Ranking antibody variants against MraZ

The target is the transcriptional regulator MraZ from Cyclobacteriaceae.

Target sequence: MGMFNSRYECKVDAKGRLALPAKMKAAIPESNGVELILRQGDDGCLALYTQIEFKKLLHKVSALSDRDPVQRLIKRSFFESMTEVELDSAGRFLIPKTFSSWAGIEKDAILIGVGGFVEIWSPEKYRQNIVADQAELSKLMDQYLS

Starting antibody Fv, with heavy chain (HC) and light chain (LC) each numbered sequentially: VH: QVQLQESGPGLVKPSETLSLTCTVSGFSAEMYGVHWVRQAPGKGLEWLGVIRGSRRTRYNTPFTSRLTISVDTSKNQFSLKLSSVTAADTAVYYCARLRFLEDAHWGQGTLVTVSS VL: EIVLTQSPDFQSVTPKEKVTITCRASQSVDLPLHWYQQKPDQSPKLLIKHDSILVSGIPSRFSGSGSGTDFTLTINSLEAEDAATYYCQQRSMLPLTFGQGTKLEIK

Co-folded model of the target and the binder:
């Protein structure tokens, strides 16, 4: 039942590695699934999953209909945008160059825990994809959560 | 292209330490780990343990007092040491890359015979 | 520890027959179950990953099914080259465990 939360500003080293913040590492279950899945996420971020959480997404994708052209395209495209990563002894994982280029991540990254997984943003894309005004956020929450 | 190759002595005397290496290519031992599995002649597959990219190890319960798995990242090599061997430890020993998304990759295996 | 029990242990089969091998887990398998083929003096070869996904390059006569505790490997229209020992494997819990194996021989 690990939940990812909070916002962290992180650095990517010269080899393309990103250290996962200690609180996020602590939220990863101690099961045999220490490999994490990195995929291209929504709005140009990267998404980092545990194997257990990723299997939930896999199950939903597997339930899409092969008879619907749009759903078929989703199923074919799904696996092209992901890879497995593993933490090294310093708690870092490698962001492959194709992923970092796609997300616009250079030397700075913003990590956001969103419950079941972690979003990894370039700072510029992050600024474009957040509701900074608390009044507007409250209004949207009232609209969608009631 | 992921490849794994086991090497070590073919014969080990009882009570001594069995020592094997697994040389890998196509992935970095600095970032990723391997599993060790053995198979006694005519028998099934038995998981021995794993070393991960974090260098954390986990060993199967019967082997916890005798087994050491380690890595030399500069040589892209993993090692297995099994102490106090008996004839029951005679087996083909494999190292393997067993991942969630990827296909499995196994070494060719190396036979180790424990005999006087 | 998750114990995997295969059935049968051994089967002598005629070419072109349908062969079914079962694997029963002692408790539910939350992460995927895999199937391997092993021929004499060779390392295990993965056939089916994630319960039912056929590995690239494996003939379509092989298929996998099942979930939870009960899993099946099926060979439709057996060929002589399919004579081998077959193992299921779980990776949901350490220690990783394998079934005891099912040996198929050609009559």
């Amino acid at each position: 039942m690990g939940m990812f939360n909070s916002r962290y500003e992180c650095k990517v080293d010269a080899k393309g590695r990103l250290a996962l913040p200690a609180k996020m590492k602590a939220a990863i279950p101690e099961s045999n699934g220490v490999e994490l899945i990195l995929r291209q996420g929504d709005d140009g971020c990267l998404a980092l999953y545990t194997q257990i959480e990723f299997k939930k997404l896999l199950h939903k994708v597997s339930a899409l209909s092969d008879r619907d052209p749009v759903q078929r395209l989703i199923k074919r495209s799904f696996f092209e945008s992901m890879t497995e990563v593993e933490l090294d002894s310093a708690g870092r994982f490698l962001i492959p160059k194709t992923f970092s280029s796609w997300a616009g991540i250079e030397k700075d990254a913003i990590l956001i825990g969103v419950g079941g997984f972690v979003e990894i943003w370039s700072p510029e894309k992050y600024r474009q994809n957040i509701v900074a005004d608390q009044a507007e956020l409250s209004k949207l929450m009232d609209q969608y959560l009631s | 292209q992921v490849q794994l190759q086991e090497s070590g002595p073919g014969l080990v005397k009882p009570s001594e330490t069995l020592s094997l290496t697994c040389t890998v290519s196509g992935f970095s031992a600095e970032m990723y780990g391997v599993h060790w599995v053995r198979q006694a002649p005519g028998k099934g597959l038995e998981w021995l343990g794993v070393i991960r990219g974090s260098r954390r190890t986990r060993y199967n319960t019967p082997f916890t007092s005798r087994l050491t798995i380690s890595v030399d990242t500069s040589k892209n090599q993993f090692s297995l040491k099994l102490s106090s061997v008996t004839a029951a430890d005679t087996a083909v020993y494999y190292c393997a890359r067993l991942r969630f998304l990827e296909d499995a990759h196994w070494g060719q295996g190396t036979l180790v015979t424990v005999s006087s | 520890e998750i114990v995997l029990t295969q059935s049968p242990d051994f089967q002598s089969v005629t070419p072109k027959e349908k062969v079914t091998i079962t694997c029963r887990a002692s408790q539910s398998v939350d992460l995927p179950l895999h199937w391997y083929q092993q021929k004499p003096d060779q390392s295990p070869k993965l056939l089916i990953k994630h319960d039912s996904i056929l590995v690239s390059g494996i003939p379509s006569r092989f298929s996998g099914s099942g979930s939870g505790t009960d899993f099946t490997l099926t060979i439709n229209s057996l060929e002589a080259e399919d004579a081998a020992t077959y193992y299921c494997q779980q990776r949901s819990m350490l220690p990783l465990t394998f079934g005891q194996g099912t040996k198929l021989e050609i009559k």

Every structure and binding outcome here comes from computation, and none from experiment.

What does LC M93N, in CDR-L3, do to the starting design?

Prediction: The variant ranks about level with it. Methionine only grazes target N32, and asparagine likewise grazes target S31, so neither seems to contribute much. HC L101 also picks up packing on target T83, but the start remains the working design.

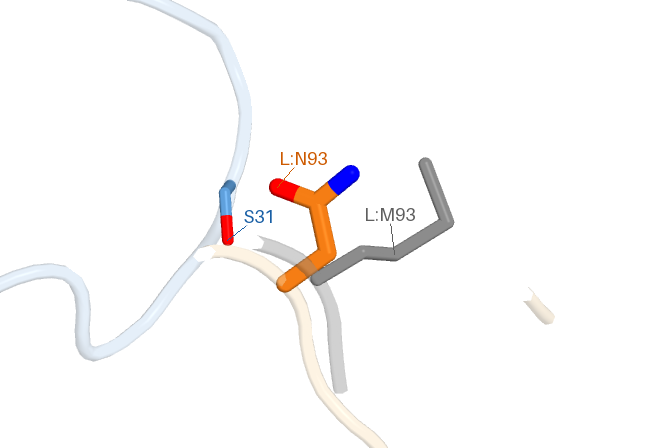
LC M93N near target S31, with the old binder laid onto the new pose, the old side chain gray, the new one orange and the target blue. Dashes in these pictures mark polar contacts in a single prediction; some don't hold up in repeat predictions, and the text doesn't count them.

How does HC L101K, in CDR-H3, compare?

Prediction: It scores below the working design. Leucine packs against target I37, F54, M82 and E84 and makes a backbone hydrogen bond to E84. The lysine variant cannot be placed reliably, but a charge is probably unwelcome on this largely hydrophobic patch. Leucine stays.

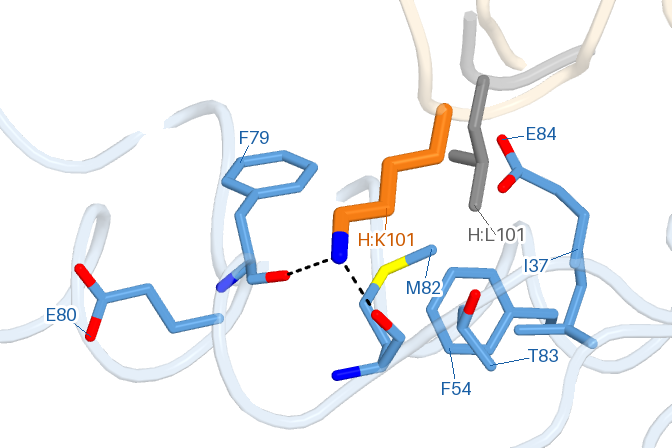
HC L101K among target residues including I37, F54, M82 and E84.

What follows from LC S92Q, in CDR-L3?

Prediction: The ranking hardly moves. Serine's faint contact with target N32 becomes a hydrogen bond between backbones, and LC L96 now packs on that residue too. Meanwhile HC E102 comes close to the like charge of target E84, which may offset those gains. The mutation is not kept.

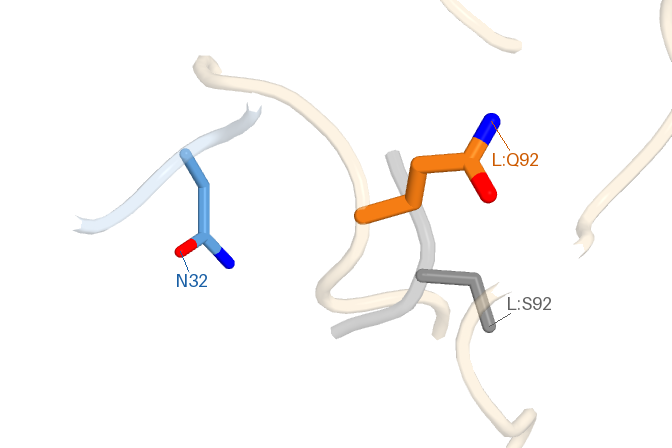
LC S92Q beside target N32.

Where does HC F100S, in CDR-H3, rank?

Prediction: Far higher, and it becomes the working design. Serine gives up the ring's packing on target I37 and Q51 but keeps the backbone hydrogen bond to target E84. Nearby, HC R99 gains a salt bridge to target E86, and HC E102 gains hydrogen bonds to target T83 and the E84 backbone. The benefit may come from the whole loop settling against this polar stretch.

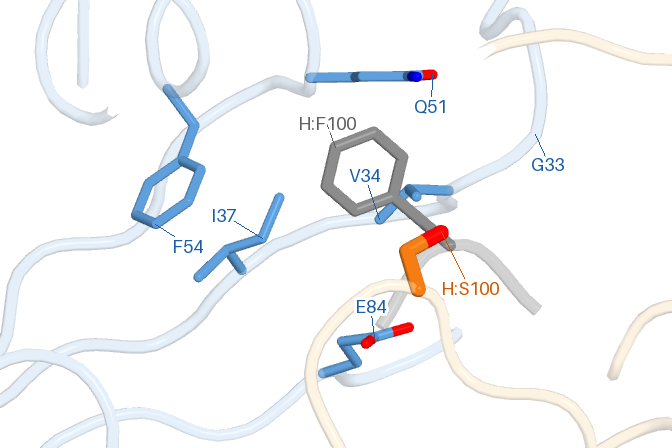
HC F100S with target residues including I37, Q51 and E84.

With HC S100 in place, what is the effect of LC L94S?

Prediction: It is predicted to diminish binding. This CDR-L3 leucine rests against N32 in a target loop, whereas serine finds no lasting contact. The shorter, polar side chain probably cannot cover the same surface, and leucine is retained.

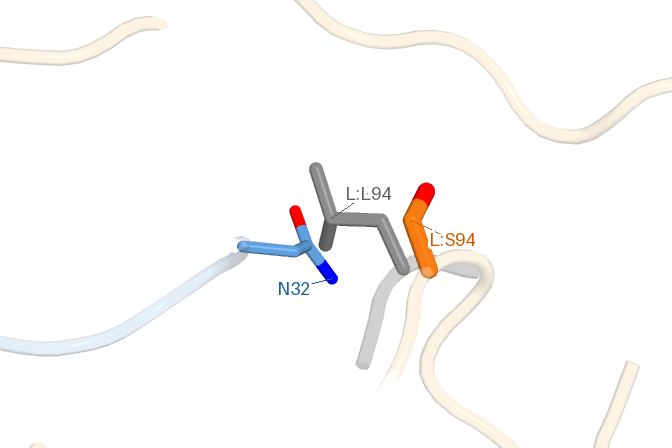
LC L94S near target N32, with the old binder laid onto the new pose.

What happens when HC G53A adds a methyl group to CDR-H2?

Prediction: The variant scores far above the working design and replaces it. Alanine preserves glycine's backbone hydrogen bond to target E86 and adds packing on E86 and D88 in the same target loop. HC M31 also gains packing on target R92, though HC R99 loses its salt bridge to target E86. The methyl plausibly fills a small gap, and alanine may also steady the backbone, being less flexible than glycine.

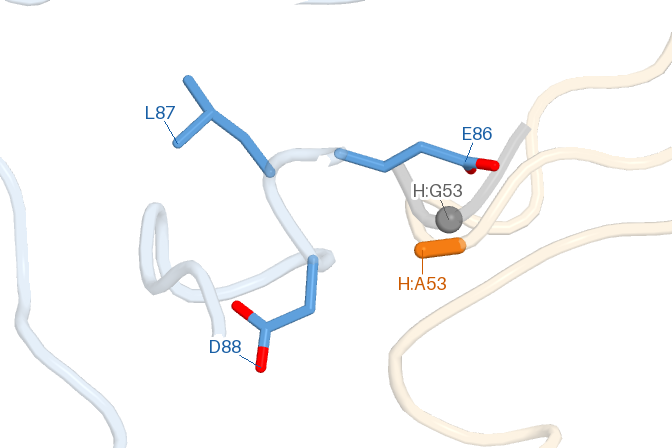
HC G53A beside target E86, L87 and D88.

How does an aromatic ring fare in CDR-H3, as HC L101F?

Prediction: It scores about the same. Phenylalanine keeps leucine's packing on target I37, F54 and M82 and the backbone bond to target E84, and extends its packing to target Q51, L58 and E84. At target K55, a backbone hydrogen bond from LC D30 appears while packing from LC L31 disappears. The patch seems to accept either hydrophobic residue without rewarding the larger, so leucine stays.

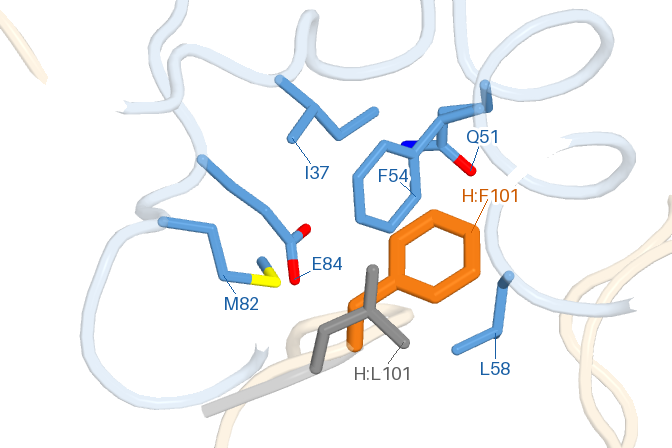
HC L101F with target I37, Q51, F54, L58, M82 and E84.

What comes of HC Y32R, in CDR-H1?

Prediction: The variant ranks far lower and is set aside. Tyrosine packs on target E86. Arginine, despite its opposite charge, forms no salt bridge there and instead hydrogen bonds to the backbone of target E84. HC M31 also loses its packing on target R92, and HC R52 its salt bridge with target E35, suggesting that the ring helps seat the surrounding loops.

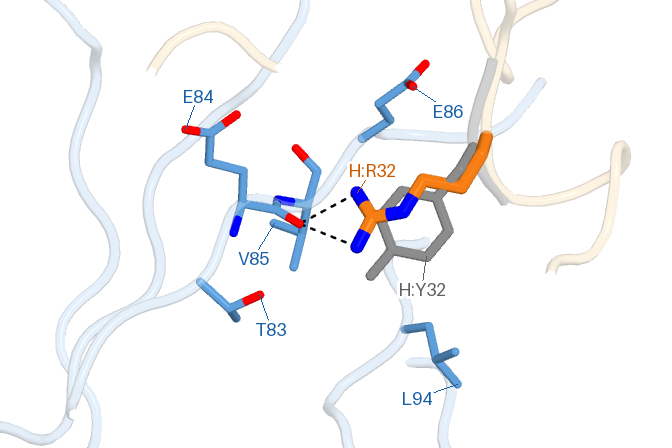
HC Y32R with target T83, E84, V85, E86 and L94.

How does LC S92L, in CDR-L3, score?

Prediction: Below the working design, so serine is kept. Serine has no persistent target contact at this stage, and leucine merely brushes target K55. HC S100 gains a hydrogen bond to target E84, but LC D30 loses its packing and salt bridge with target K55. Leucine may disturb this charged neighborhood while offering little in return, although the contacts do not establish the cause.

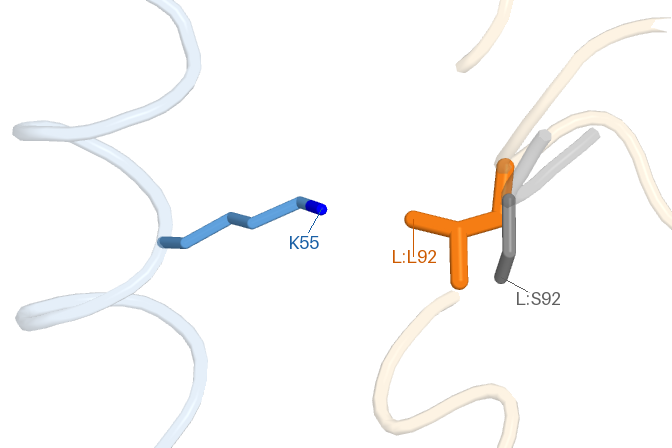
LC S92L near target K55, with the old binder laid onto the new pose.

What does HC E102G, which removes a side chain from CDR-H3, do?

Prediction: It is predicted to boost binding and joins the working design. Glutamate's packing and hydrogen bond with target T83 give way to a backbone hydrogen bond from glycine to target E84. HC R99 gains a salt bridge with target E84, and HC S100 a backbone hydrogen bond to target E35. Shedding bulk and negative charge probably helps the loop fit against this acidic surface.

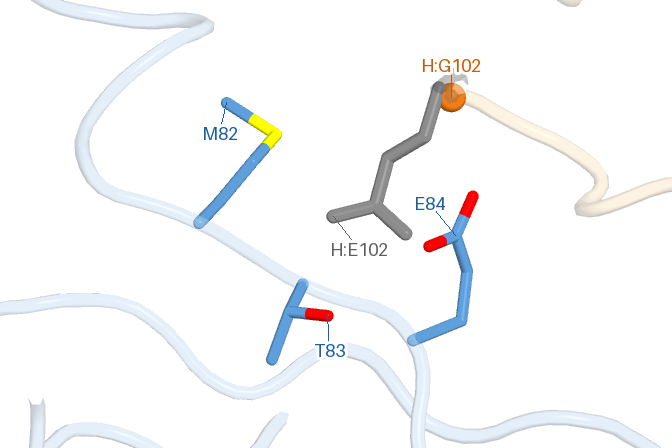
HC E102G beside target M82, T83 and E84.

Where does HC S54Y, in CDR-H2, leave the design?

Prediction: It scores far below the working design. Serine's backbone hydrogen bonds to that of target L87, while the tyrosine variant has no dependable modelled placement. Such a close approach of main chains may leave no room for a ring. Serine stays.

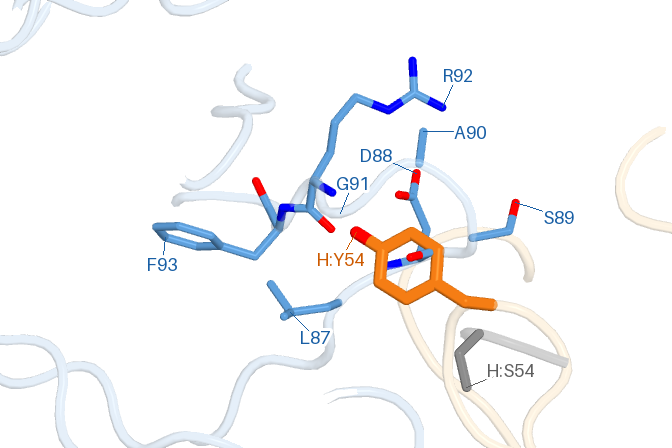
HC S54Y laid onto the earlier design's pose, with target residues L87 through F93.

What about LC P32L, in CDR-L1?

Prediction: The ranking is essentially unchanged, and proline is retained. Both residues lie against L58 on a target helix. LC D30 and LC L31 lose their contacts with target K55, including the salt bridge, but LC D30 now packs on target L58 and hydrogen bonds to target H59, and HC L101 reaches target F79. These exchanges appear to balance.

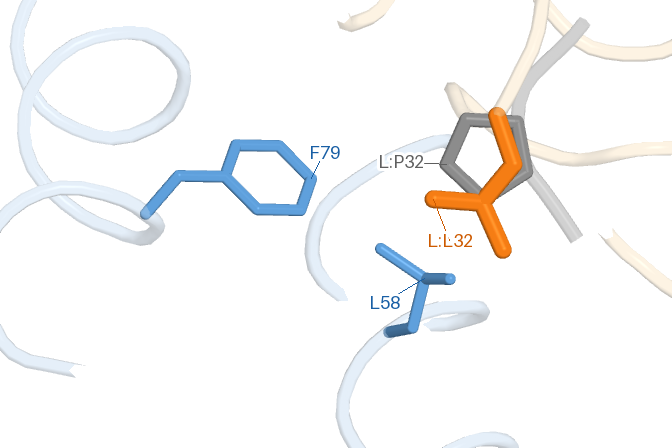
LC P32L with target L58 and F79.

How does HC S100Y, which returns a ring to this CDR-H3 position, compare?

Prediction: It roughly ties with the working design and is not adopted. Tyrosine keeps the backbone hydrogen bond to target E35 and trades serine's other bonds, to target E35 and E84, for packing on target I37 and Q51. LC D30 and LC L31 again let go of target K55. Since a ring is tolerated here, size alone is unlikely to explain the earlier gain from HC F100S. Tyrosine's hydroxyl or the intervening mutations may matter.

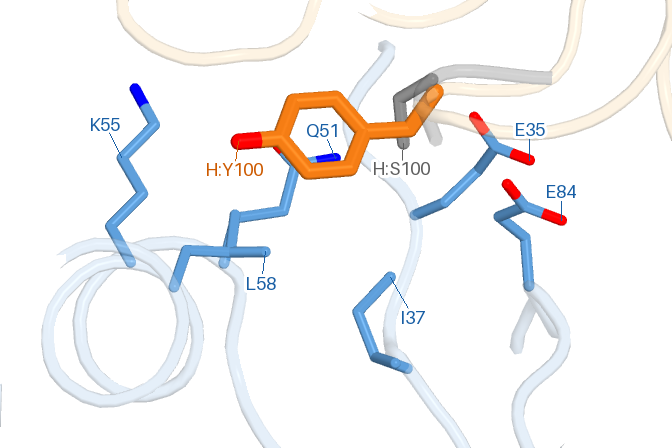
HC S100Y with target residues including E35, I37, Q51 and E84.

What does a negative charge do in CDR-L3, as LC M93D?

Prediction: Expected binding stays much the same. Neither methionine nor aspartate holds a steady contact with the target, which fits the neutral result for asparagine. HC R99 gains a salt bridge to target E35 as LC D30 loses its own to target K55. Methionine remains.

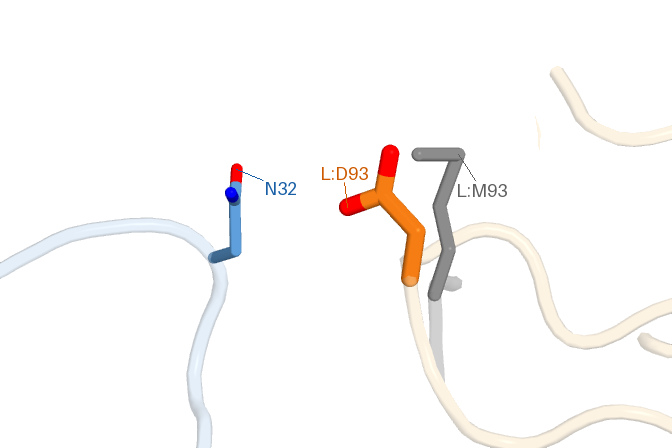
LC M93D near target N32.

How does HC L101F rank now that its neighbor is HC G102?

Prediction: Once again it is about level. Leucine packs on target I37, F54 and E84, and phenylalanine adds target Q51, L58 and M82. Both make the backbone hydrogen bond to target E84, though HC S100 loses its own in the variant. Broader packing again brings no evident advantage, and leucine stays.

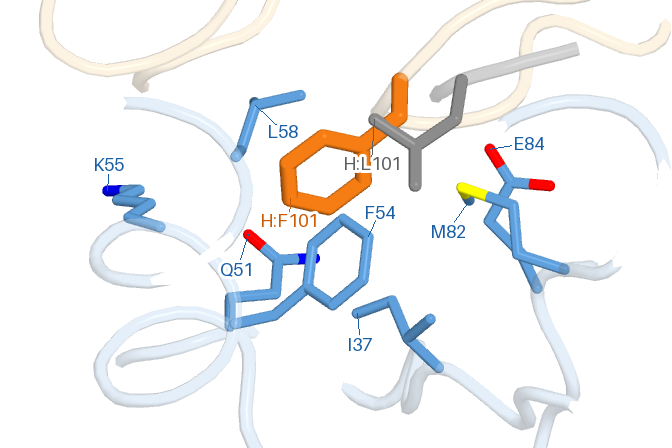
HC L101F with target residues including I37, Q51, F54, L58 and M82.

The best design overall carries HC G53A, HC F100S and HC E102G. It ranks far higher than the start, and its interface is predicted with confidence.

Final sequence: VH: QVQLQESGPGLVKPSETLSLTCTVSGFSAEMYGVHWVRQAPGKGLEWLGVIRASRRTRYNTPFTSRLTISVDTSKNQFSLKLSSVTAADTAVYYCARLRSLGDAHWGQGTLVTVSS VL: EIVLTQSPDFQSVTPKEKVTITCRASQSVDLPLHWYQQKPDQSPKLLIKHDSILVSGIPSRFSGSGSGTDFTLTINSLEAEDAATYYCQQRSMLPLTFGQGTKLEIK

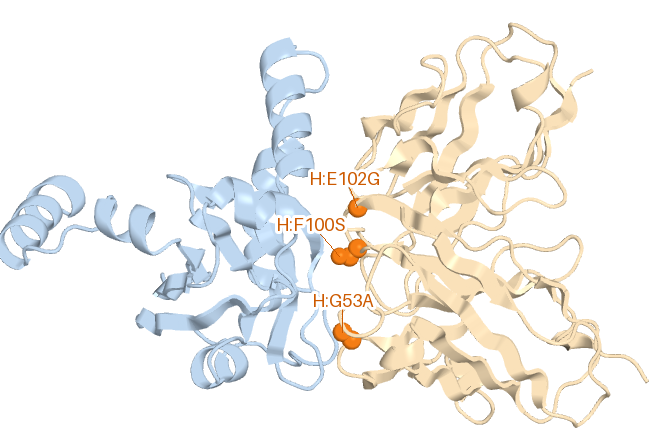
The whole final complex, with the target pale blue, the binder pale orange and side chains that differ from the start as orange spheres.

What, then, does MraZ want from a binder? The predictions favor heavy-chain loops that hydrogen bond through their backbones to the acidic stretch from target E84 to D88. In CDR-H3, HC R99 supplies a positive partner for target E84, and glycine is preferred to glutamate at HC 102. HC 101 favors a hydrophobic side chain, leucine or phenylalanine, against target I37 and F54. At HC 100, serine ranks far above phenylalanine in the starting loop, though tyrosine matches serine in the later design.

Elsewhere, the predictions favor alanine at HC 53, a small serine at HC 54 and tyrosine at HC 32, with HC E30 and HC M31 engaging target R17 and R92. The light chain contacts target K55, L58 and F79 and tolerates more change, notably at LC 93, but prefers leucine to serine at LC 94. The changes to avoid are a positive charge at HC 101 or HC 32, a bulky ring at HC 54 and leucine at LC 92.